# Mutating an antibody Fv against ribosomal protein uL29

The target is large ribosomal subunit protein uL29: MTILHPSEIRDMTPAEREAELEELETELLNSKAVQAAGGAPEDPGRIKEIRRAIARIKTIQREEGDLE

The starting Fv, numbered sequentially along each chain: VH: EVQLVESGGGLVQPGGSLRLSCAASGFSSSKSDVHWVRQAPGKGLEWVASIELDGGDTSYADSVKGRFTISADTSKNTAYLQMNSLRAEDTAVYYCARTGIAISRSRAFAYWGQGTLVTVSS VL: DIQMTQSPSSLSASVGDRVTITCRASQSIDNNLAWYQQKPGKAPKLLIYSASILRSGVPSRFSGSRSGTDFTLTISSLQPEDFATYYCQQTSSTPYTFGQGTKVEIK

Predicted starting complex, target first:
């Protein structure tokens, strides 16, 4: 589960973008908590892709006017 | 906010037909799969049917093949389950569910409606 | 078809207990396993997907793990709101089969 293309994000509704953002931010937070506790990280490449997806969603939310 | 609402349940005699609806709001029309899951009174969950909104592919449990048809009208953001040749063992609460959005690529059923009761009885 | 064997069928526990529920798949499903919580009269609620990923809004006391075809849901410290029925589901291929459920009751 690696890639979220900008076109896929643009096809989402504002509600869908917010829901996916919340999900990715939670996954990132949980991955950081496991790593800080000394557990094995899930997959370094997945963490990087999560951060990229979050950034893309936030950019498109701004472009589409999802603000509030 | 994303929401699913089922309707169309009721009491029907064996051999009869019903059409269930699953109205969606807050979802794009093309990106997640729709599923029907049923639960007989006091029993566990049973997957019934799925439709991929991107491409229209359908799948059915063996217990309903040939009797049930899943479809979708993306312009109305609504999925349907046409149930024909109903039997007593089809009595259940029917839930519609949708997978997570494309980001996770998970097939897990992230969103569920409240369910609609179908009772098949003489 | 992939069968999901869930155990136990029911358990009694006290608030604060560590609870473990298991599911075994009849063949490999990789990480394509979800856990759901269902309370009486309500729709199931997704807790965990991809075997170990916690759904947003689900308390951190819930966790999932995998060893081969054996999957475990753990509640580290049971709370009053956790008394419910839990289901696993394989999401690898149709039919997307569920386990039979585990009812968690107050001791």
């Amino acid at each position: 589960m690696t890639i979220l293309h900008p076109s896929e994000i643009r096809d989402m509704t504002p509600a869908e973008r917010e829901a996916e953002l919340e999900e990715l931010e939670t996954e990132l937070l949980n991955s950081k908590a496991v790593q800080a506790a000394g557990g094995a990280p899930e997959d370094p490449g997945r963490i990087k892709e999560i951060r990229r997806a979050i950034a893309r969603i936030k950019t498109i939310q701004r472009e589409e006017g999802d603000l509030e | 906010e994303v929401q699913l609402v089922e309707s169309g349940g009721g009491l029907v005699q064996p051999g009869g037909s019903l059409r269930l609806s699953c109205a969606a709001s807050g979802f794009s029309s093309s990106k997640s799969d729709v599923h029907w899951v049923r639960q007989a009174p006091g029993k566990g969950l049973e997957w019934v049917a799925s439709i991929e909104l991107d491409g229209g592919d359908t799948s059915y449990a063996d217990s309903v093949k040939g009797r049930f048809t899943i479809s979708a009208d993306t312009s109305k953001n609504t999925a349907y389950l046409q149930m024909n040749s109903l039997r007593a063992e089809d009595t259940a609460v029917y839930y519609c569910a949708r997978t997570g959005i494309a980001i996770s690529r998970s097939r897990a059923f992230a969103y569920w409606g409240q369910g609609t009761l179908v009772t098949v009885s003489s | 078809d992939i069968q999901m064997t869930q155990s136990p069928s029911s358990l009694s526990a006290s608030v604060g207990d560590r609870v473990t529920i298991t599911c075994r798949a009849s063949q490999s499903i990789d990480n394509n396993l979800a856990w759901y919580q269902q309370k009486p009269g309500k729709a199931p609620k997704l807790l965990i997907y991809s075997a170990s990923i916690l759904r947003s809004g689900v308390p951190s006391r819930f966790s999932g793990s995998r060893s081969g075809t054996d999957f475990t849901l753990t509640i580290s410290s049971l709370q009053p709101e956790d008394f419910a029925t839990y289901y696993c589901q394989q999401t690898s291929s149709t039919p997307y089969t569920f386990g039979q459920g585990t009812k968690v009751e107050i001791k």

Every structure and every effect on binding described here is a computer prediction, not a measurement.

## Heavy-chain loops H1 and H3

The first mutant carries heavy Y111F, which removes a hydroxyl at the end of CDR-H3. The starting design has no reliable pose, so the tyrosine has no assignable partners. Predicted binding is essentially unchanged. The complex remains undefined, and the starting design stays as the current lead.

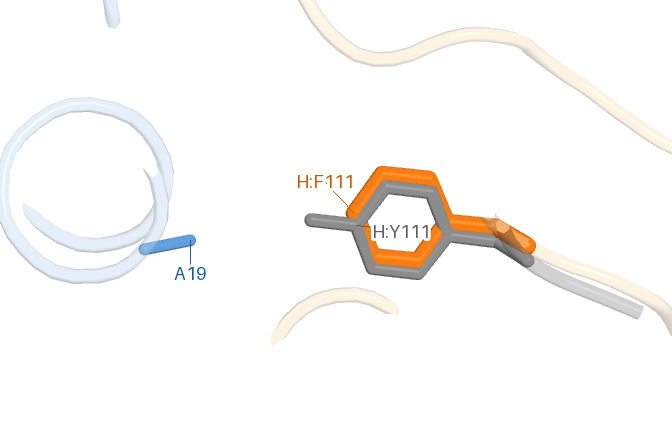
Heavy Y111F near target Ala19, with the old side chain in gray, the new one in orange and the target in blue. Dashes in these pictures mark polar contacts in a single prediction; the description keeps to bonds found in a majority of the models.

Heavy G26L replaces a flexible CDR-H1 glycine, whose contacts are likewise unknown, with a branched hydrophobic residue. The mutation is computed to be neutral and is dropped. The Fv still cannot be placed reliably.

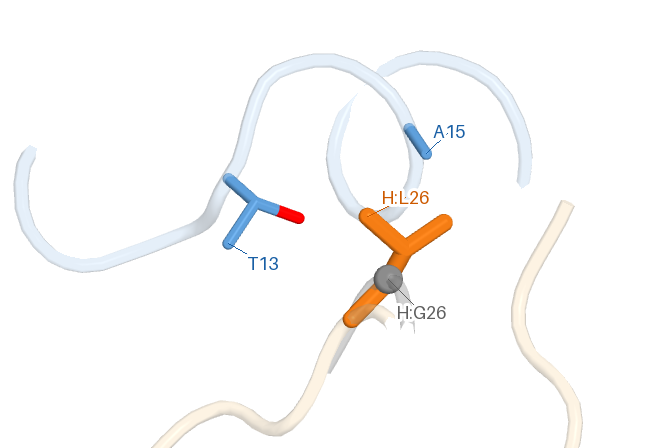
Heavy G26L beside target Thr13 and Ala15.

Heavy S28R and S104R put arginines into CDR-H1 and CDR-H3, where neither serine has a defined partner. The result is a large predicted gain, and this mutant becomes the current lead. A pose now emerges. Heavy Arg28 hydrogen-bonds to the backbone of target Asp11 and Met12, rests against Thr13 and bonds to Glu16 through its own backbone, although it lies near the like charge of target Arg17. Heavy Arg104 forms a salt bridge with target Glu8 and bonds to the Ile3 backbone. Long, positive hydrogen-bond donors probably suit this acidic surface, but the two contributions cannot be separated.

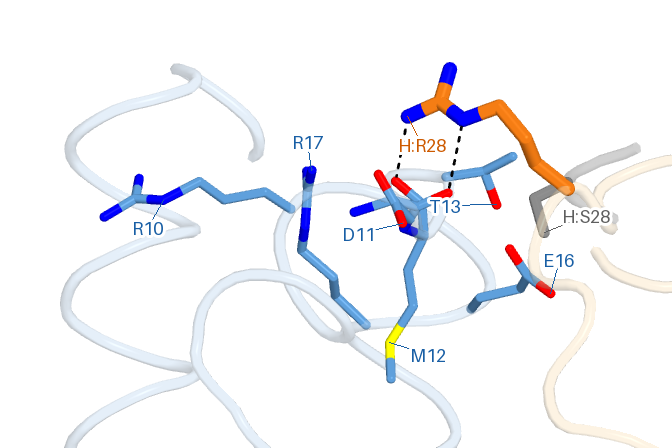
Heavy S28R among target Arg10, Asp11, Met12, Thr13, Glu16 and Arg17.

Heavy I101L and R105Y both alter CDR-H3. The isoleucine lies against target Met12 and Glu20, with a backbone bond to the latter, and the arginine touches target Met1. Together the mutations are computed to be unfavorable. The leucine keeps Met12 and the backbone bond but loses the Glu20 packing, the tyrosine turns to target Arg46, and heavy Ala102 leaves target Leu4. Looser packing may be the cause, from either mutation.

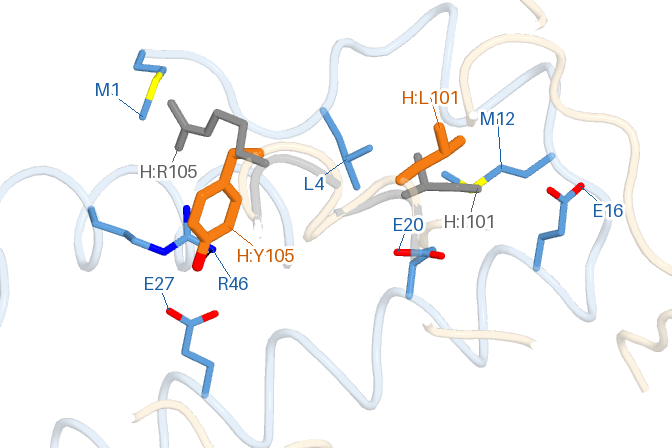
Heavy I101L and R105Y with target Met1, Leu4, Met12, Glu20 and Arg46.

Heavy G100M adds a side chain where a CDR-H3 glycine only grazes target Glu20. A predicted gain follows, and the mutation joins the current lead. The methionine lies along target Ala19, Glu20 and Glu23, probably covering helix surface that glycine leaves bare, since even glutamates offer nonpolar stems. Elsewhere, heavy Arg28 adds contacts with target Arg10 and Met12, and heavy Ser29 gains a backbone bond to target Asp11.

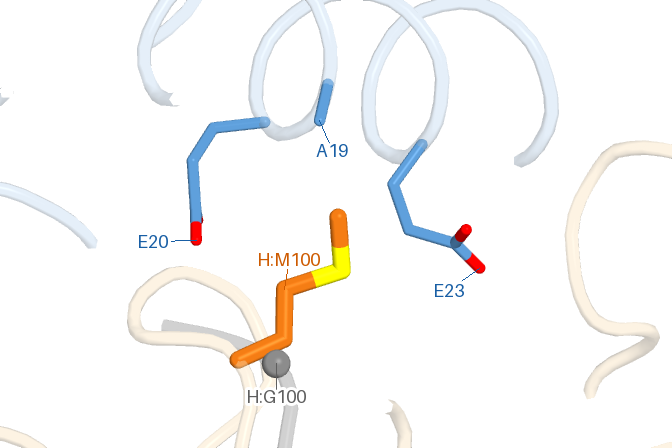
Heavy G100M beside target Ala19, Glu20 and Glu23.

## Around the target's N-terminal segment and adjoining helix

This mutant combines heavy R28Y and R104H with light I53G and R55F. The heavy arginines engage the target stretch from Arg10 to Glu16, plus Ile3 and Glu8. In CDR-L2, light Ile53 leans on target Glu27 and light Arg55 pairs with target Glu23. The predicted loss is large, and no dependable pose survives. Stripping positive charge from a binder facing so many carboxylates is a plausible cause.

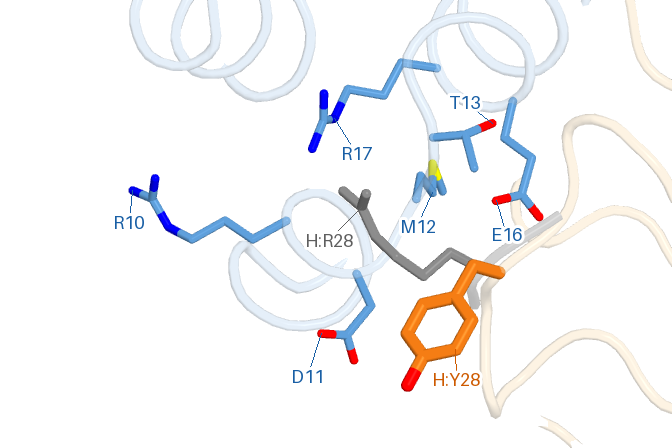
Heavy R28Y with target Arg10 through Thr13, Glu16 and Arg17.

Heavy R104K keeps the charge of the residue that bridges to target Glu8 and bonds to the Ile3 backbone. The swap is computed to be unfavorable. In this model the lysine finds no lasting partner, and heavy Ser29 loses its backbone bond to target Asp11. Charge alone seems insufficient: arginine's broad guanidinium group may be better at reaching a carboxylate and a backbone carbonyl at once.

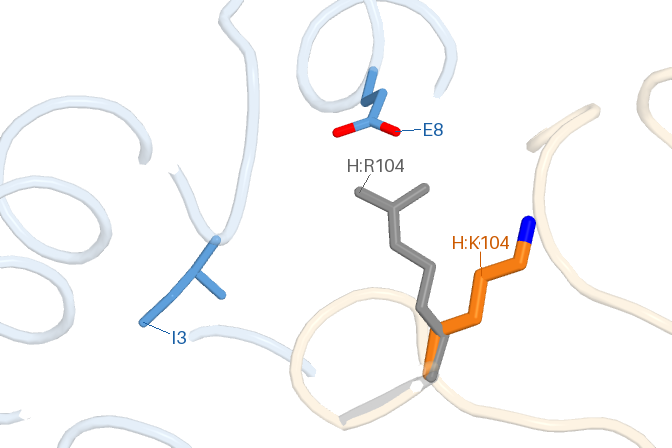
Heavy R104K near target Ile3 and Glu8.

Next come heavy R28S, S29N, I101L and R104S. The arginines revert to serine at their sites around target Asp11 and Glu8. Heavy Ser29 bonds to target Asp11 and Glu16, while heavy Ile101 packs against target Leu4 and Met12. The combination gives a large predicted loss. Heavy Ser28 still bonds to target Asp11 and Glu16 but lacks arginine's packing, heavy Asn29 merely brushes them, and heavy Ser104 disengages. The leucine preserves isoleucine's contacts, so the other mutations are likelier causes.

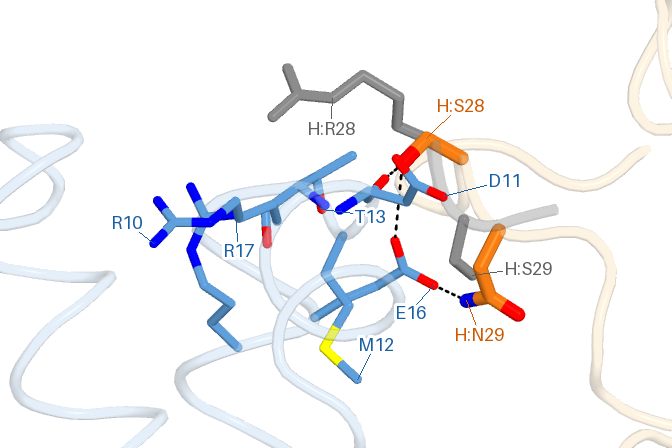
Heavy R28S and S29N facing target Asp11, Met12, Thr13 and Glu16.

Heavy F27W, D33W, L53P and I101L span all three heavy loops. Heavy Phe27 rests on target Glu16 and heavy Ile101 on target Leu4 and Met12, whereas heavy Asp33 and Leu53 have no persistent target contact. The set is computed to be favorable, and all four mutations enter the current lead. Heavy Trp27 stays on target Glu16, heavy Leu101 keeps target Met12 but not Leu4, and heavy Trp33 and Pro53 remain unengaged. Heavy Lys31 gains a salt bridge to target Glu8, while bonds from heavy Arg28 to target Arg10 and from heavy Ser30 to target Asp11 disappear. These mixed changes do not clearly explain the gain, which may reflect loop shape.

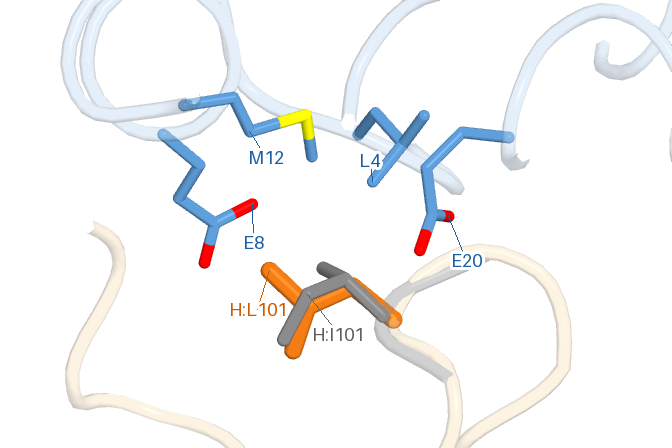
Heavy I101L among target Leu4, Glu8, Met12 and Glu20.

Heavy R28F and L101Q make the residue bonded to the target's Asp11 and Met12 backbone aromatic, and the leucine lying on Met12 polar. A large loss is predicted, with no trustworthy pose remaining. Phenylalanine's side chain cannot donate hydrogen bonds, and glutamine is probably a poorer partner for methionine; either could matter.

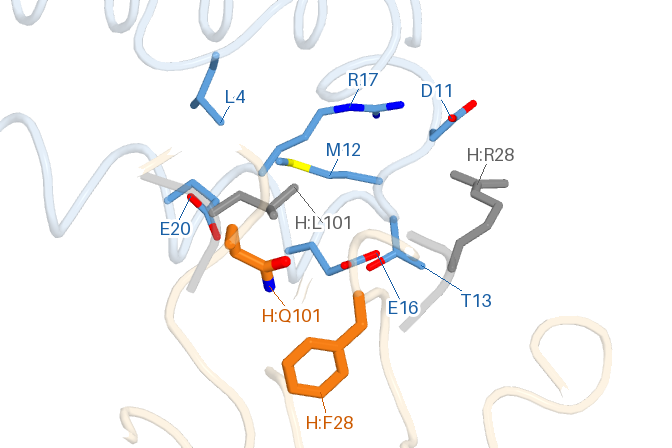
Heavy R28F and L101Q, laid onto the current lead's pose, with target Asp11, Met12, Glu16 and Glu20.

Heavy R28S, S29Q and L101K are paired with light L54G. The old CDR-H1 residues bond to target Asp11 and Glu16, heavy Leu101 covers target Met12, and light Leu54 skims target Glu23, Thr26 and Asn30. This mutant shows a predicted loss. Heavy Ser28 retains part of the network, and heavy Lys101 and light Gly54 match their predecessors' contacts. Heavy Gln29 detaches, however, and heavy Lys31 loses target Glu8, which points tentatively to a disturbed CDR-H1.

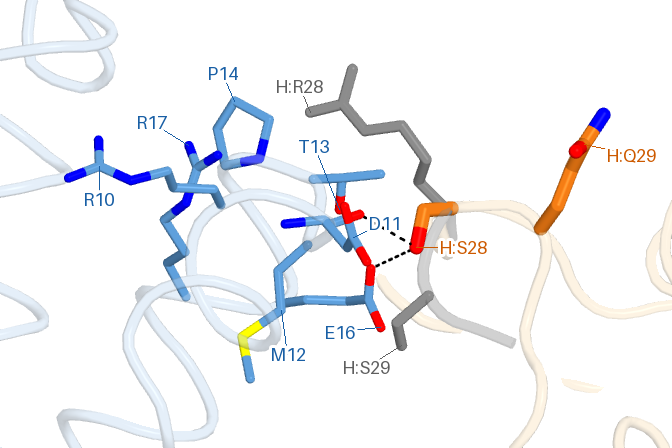
Heavy R28S and S29Q beside target Arg10 through Pro14, Glu16 and Arg17.

## Light-chain loops alongside H1 and H3

Heavy G26S, S29P and R105F accompany light S56T. Heavy Gly26 makes a backbone bond to target Thr13, heavy Ser29 bonds to target Asp11 and Glu16, and heavy Arg105 touches target Met1. Light Ser56 sits against target Glu22, Glu23 and Thr26, bonding to Glu23. The mutations are computed to be strongly unfavorable. Both mutated CDR-H1 positions lose their hydrogen bonds, and heavy Arg28 releases target Met12. The phenylalanine moves to target Arg46, while the threonine stays on target Glu23 and Thr26. Proline has neither a backbone NH nor a hydroxyl, making it a reasonable but unproven suspect.

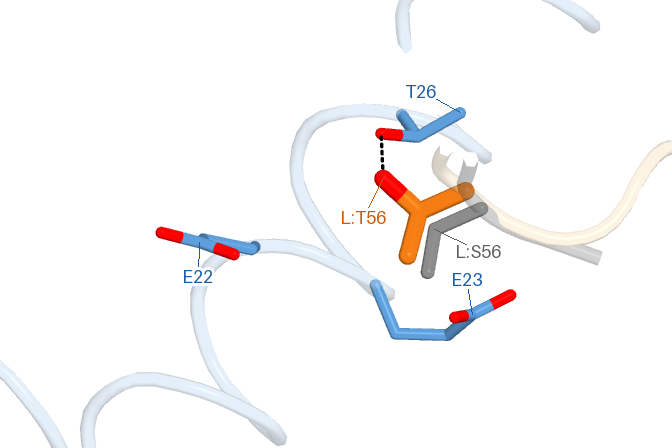
Light S56T against target Glu22, Glu23 and Thr26.

Heavy R28K and S29R, with light R55N and S56V, change two polar patches. The old heavy pair engages target Asp11 and Glu16, and the old light pair converges on target Glu23. The outcome is a large predicted loss, and the Fv no longer has a credible placement. Net charge is unchanged, which suggests that the position and shape of the donors count.

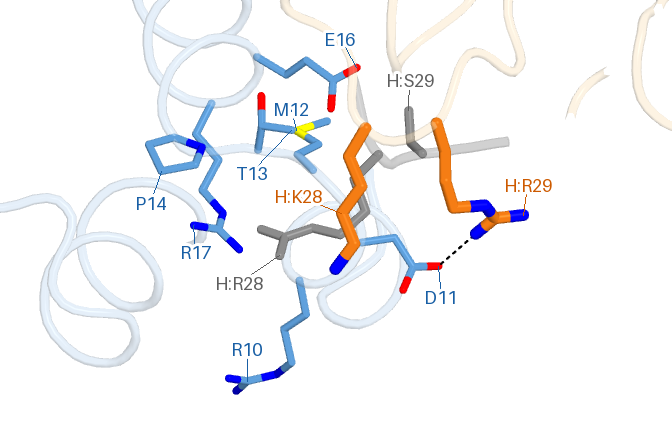
Heavy R28K and S29R near target Asp11, Met12, Glu16 and Arg17.

Light S92Y enlarges a CDR-L3 residue that has no stable contact with the target. The computed effect is negligible, and the mutation is not kept. The tyrosine also finds no partner, apparently because this position lies outside the interface.

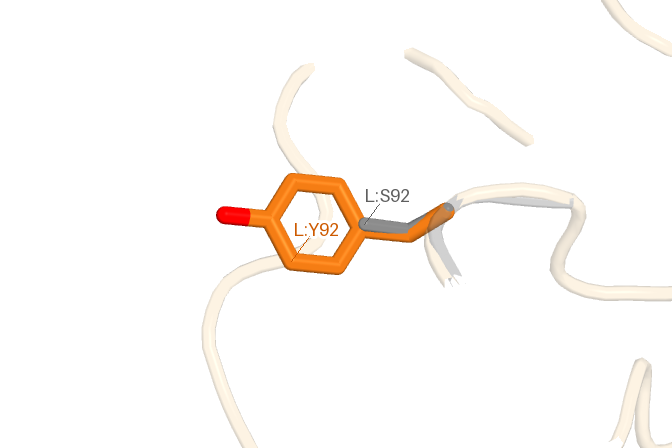
Light S92Y, with no target residue close enough to draw.

Heavy L101I restores isoleucine beside target Met12, together with light Y49G, L54I and R55Y. Light Tyr49, a framework residue, packs against and hydrogen-bonds to target Glu23. Light Arg55 forms a salt bridge with that same glutamate, and light Leu54 only brushes the helix. This set is computed to be highly unfavorable and leaves the pose unresolved. Isoleucine at heavy 101 supports a pose in earlier leads, so removing the partners of target Glu23 is the likelier explanation.

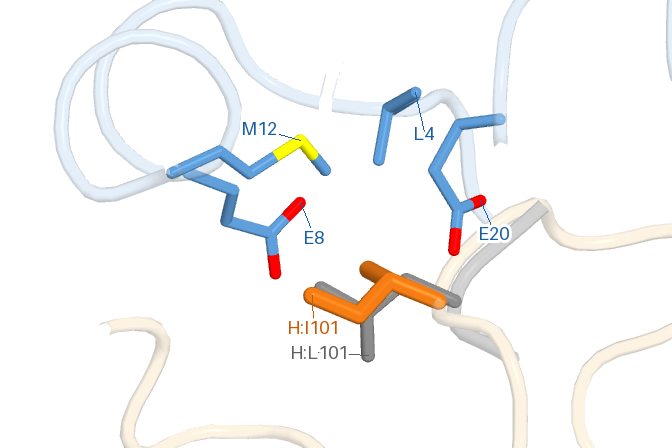
Heavy L101I with target Leu4, Glu8, Met12 and Glu20.

## The patch around target Glu8 and Glu16

Heavy W27F, R28S, K31Y and R104P act on both sides of this patch. The first two old residues touch target Glu16, and the other two form salt bridges with target Glu8. A large predicted loss results. The pose shifts and both bridges vanish, leaving heavy Tyr31 unengaged and heavy Pro104 against target Arg46. Heavy Phe27 and Ser28 still reach target Glu16, but heavy Met100 slips off target Ala19 and Glu20. Losing the anchors around target Glu8 and Asp11 probably lets the Fv drift.

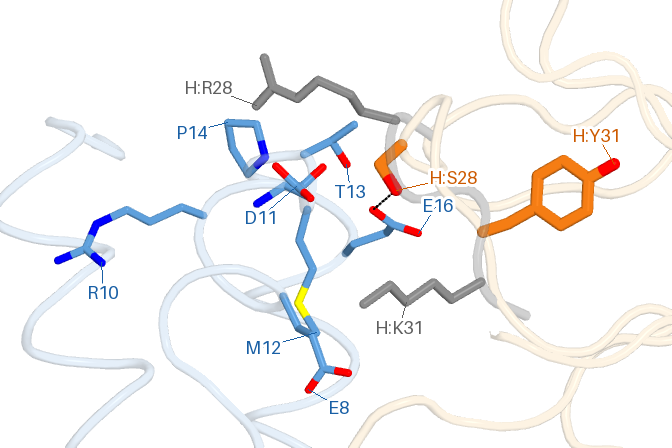
Heavy R28S and K31Y with target Glu8, Asp11, Met12 and Glu16.

Heavy R28L, S29G and R104K are combined with light I53G. The old CDR-H1 residues bond to target Asp11 and Glu16, heavy Arg104 holds target Ile3 and Glu8, and light Ile53 touches target Glu27. The mutant is computed to be much less favorable than the current lead. Heavy Leu28 contacts only target Glu16, and both glycines lose most or all contact. Heavy Lys104 does bridge to target Glu8 here, though without the Ile3 bond. Heavy Gly26, Trp27 and Lys31 also lose interactions, suggesting that CDR-H1 loosens as a whole.

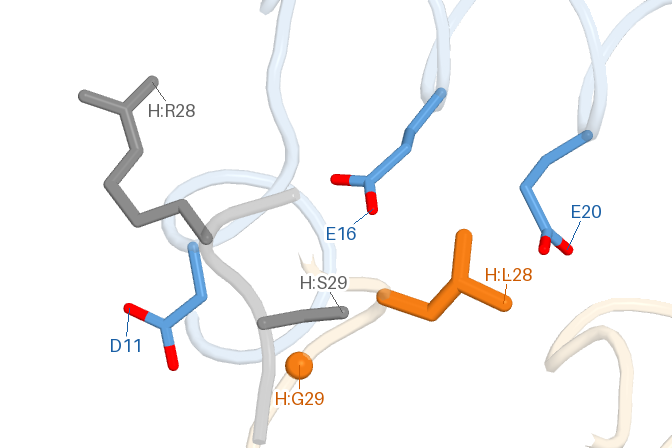
Heavy R28L and S29G, with the old binder laid onto the new pose, near target Asp11, Glu16 and Glu20.

## The whole interface

The best design overall is: VH: EVQLVESGGGLVQPGGSLRLSCAASGWRSSKSWVHWVRQAPGKGLEWVASIEPDGGDTSYADSVKGRFTISADTSKNTAYLQMNSLRAEDTAVYYCARTMLAIRRSRAFAYWGQGTLVTVSS VL: DIQMTQSPSSLSASVGDRVTITCRASQSIDNNLAWYQQKPGKAPKLLIYSASILRSGVPSRFSGSRSGTDFTLTISSLQPEDFATYYCQQTSSTPYTFGQGTKVEIK

It carries heavy F27W, S28R, D33W, L53P, G100M, I101L and S104R, with the light chain unchanged. Its predicted gain over the start is large, although confidence in the modelled interface is only moderate.

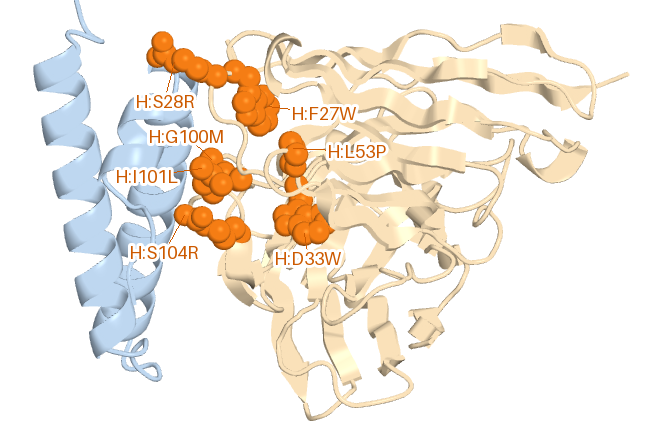
The final complex, with the target in pale blue, the binder in pale orange and side chains that differ from the start as orange spheres.

The predictions favor well-placed hydrogen-bond donors and positive charges against this target's carboxylates and exposed backbone. Arginine is preferred at heavy 104, where it spans target Ile3 and Glu8 and outperforms lysine in a direct comparison. Arginine at heavy 28 and serine at heavy 29 suit the target stretch from Asp11 to Glu16, and heavy Lys31 pairs with target Glu8, although this evidence comes from combined mutations.

Nonpolar packing supports these polar contacts. Methionine is favored over glycine at heavy 100, and either leucine or isoleucine at heavy 101 covers target Met12. On the light chain, the models favor keeping Tyr49, Arg55 and Ser56 around target Glu23, and light Ile53 on target Glu27, again judging from combined mutations.

The predictions argue against replacing heavy Arg28 or Arg104, disrupting the CDR-H1 backbone bonds, or removing the partners of target Glu23. Extra bulk away from the interface, as at light 92, brings no expected benefit.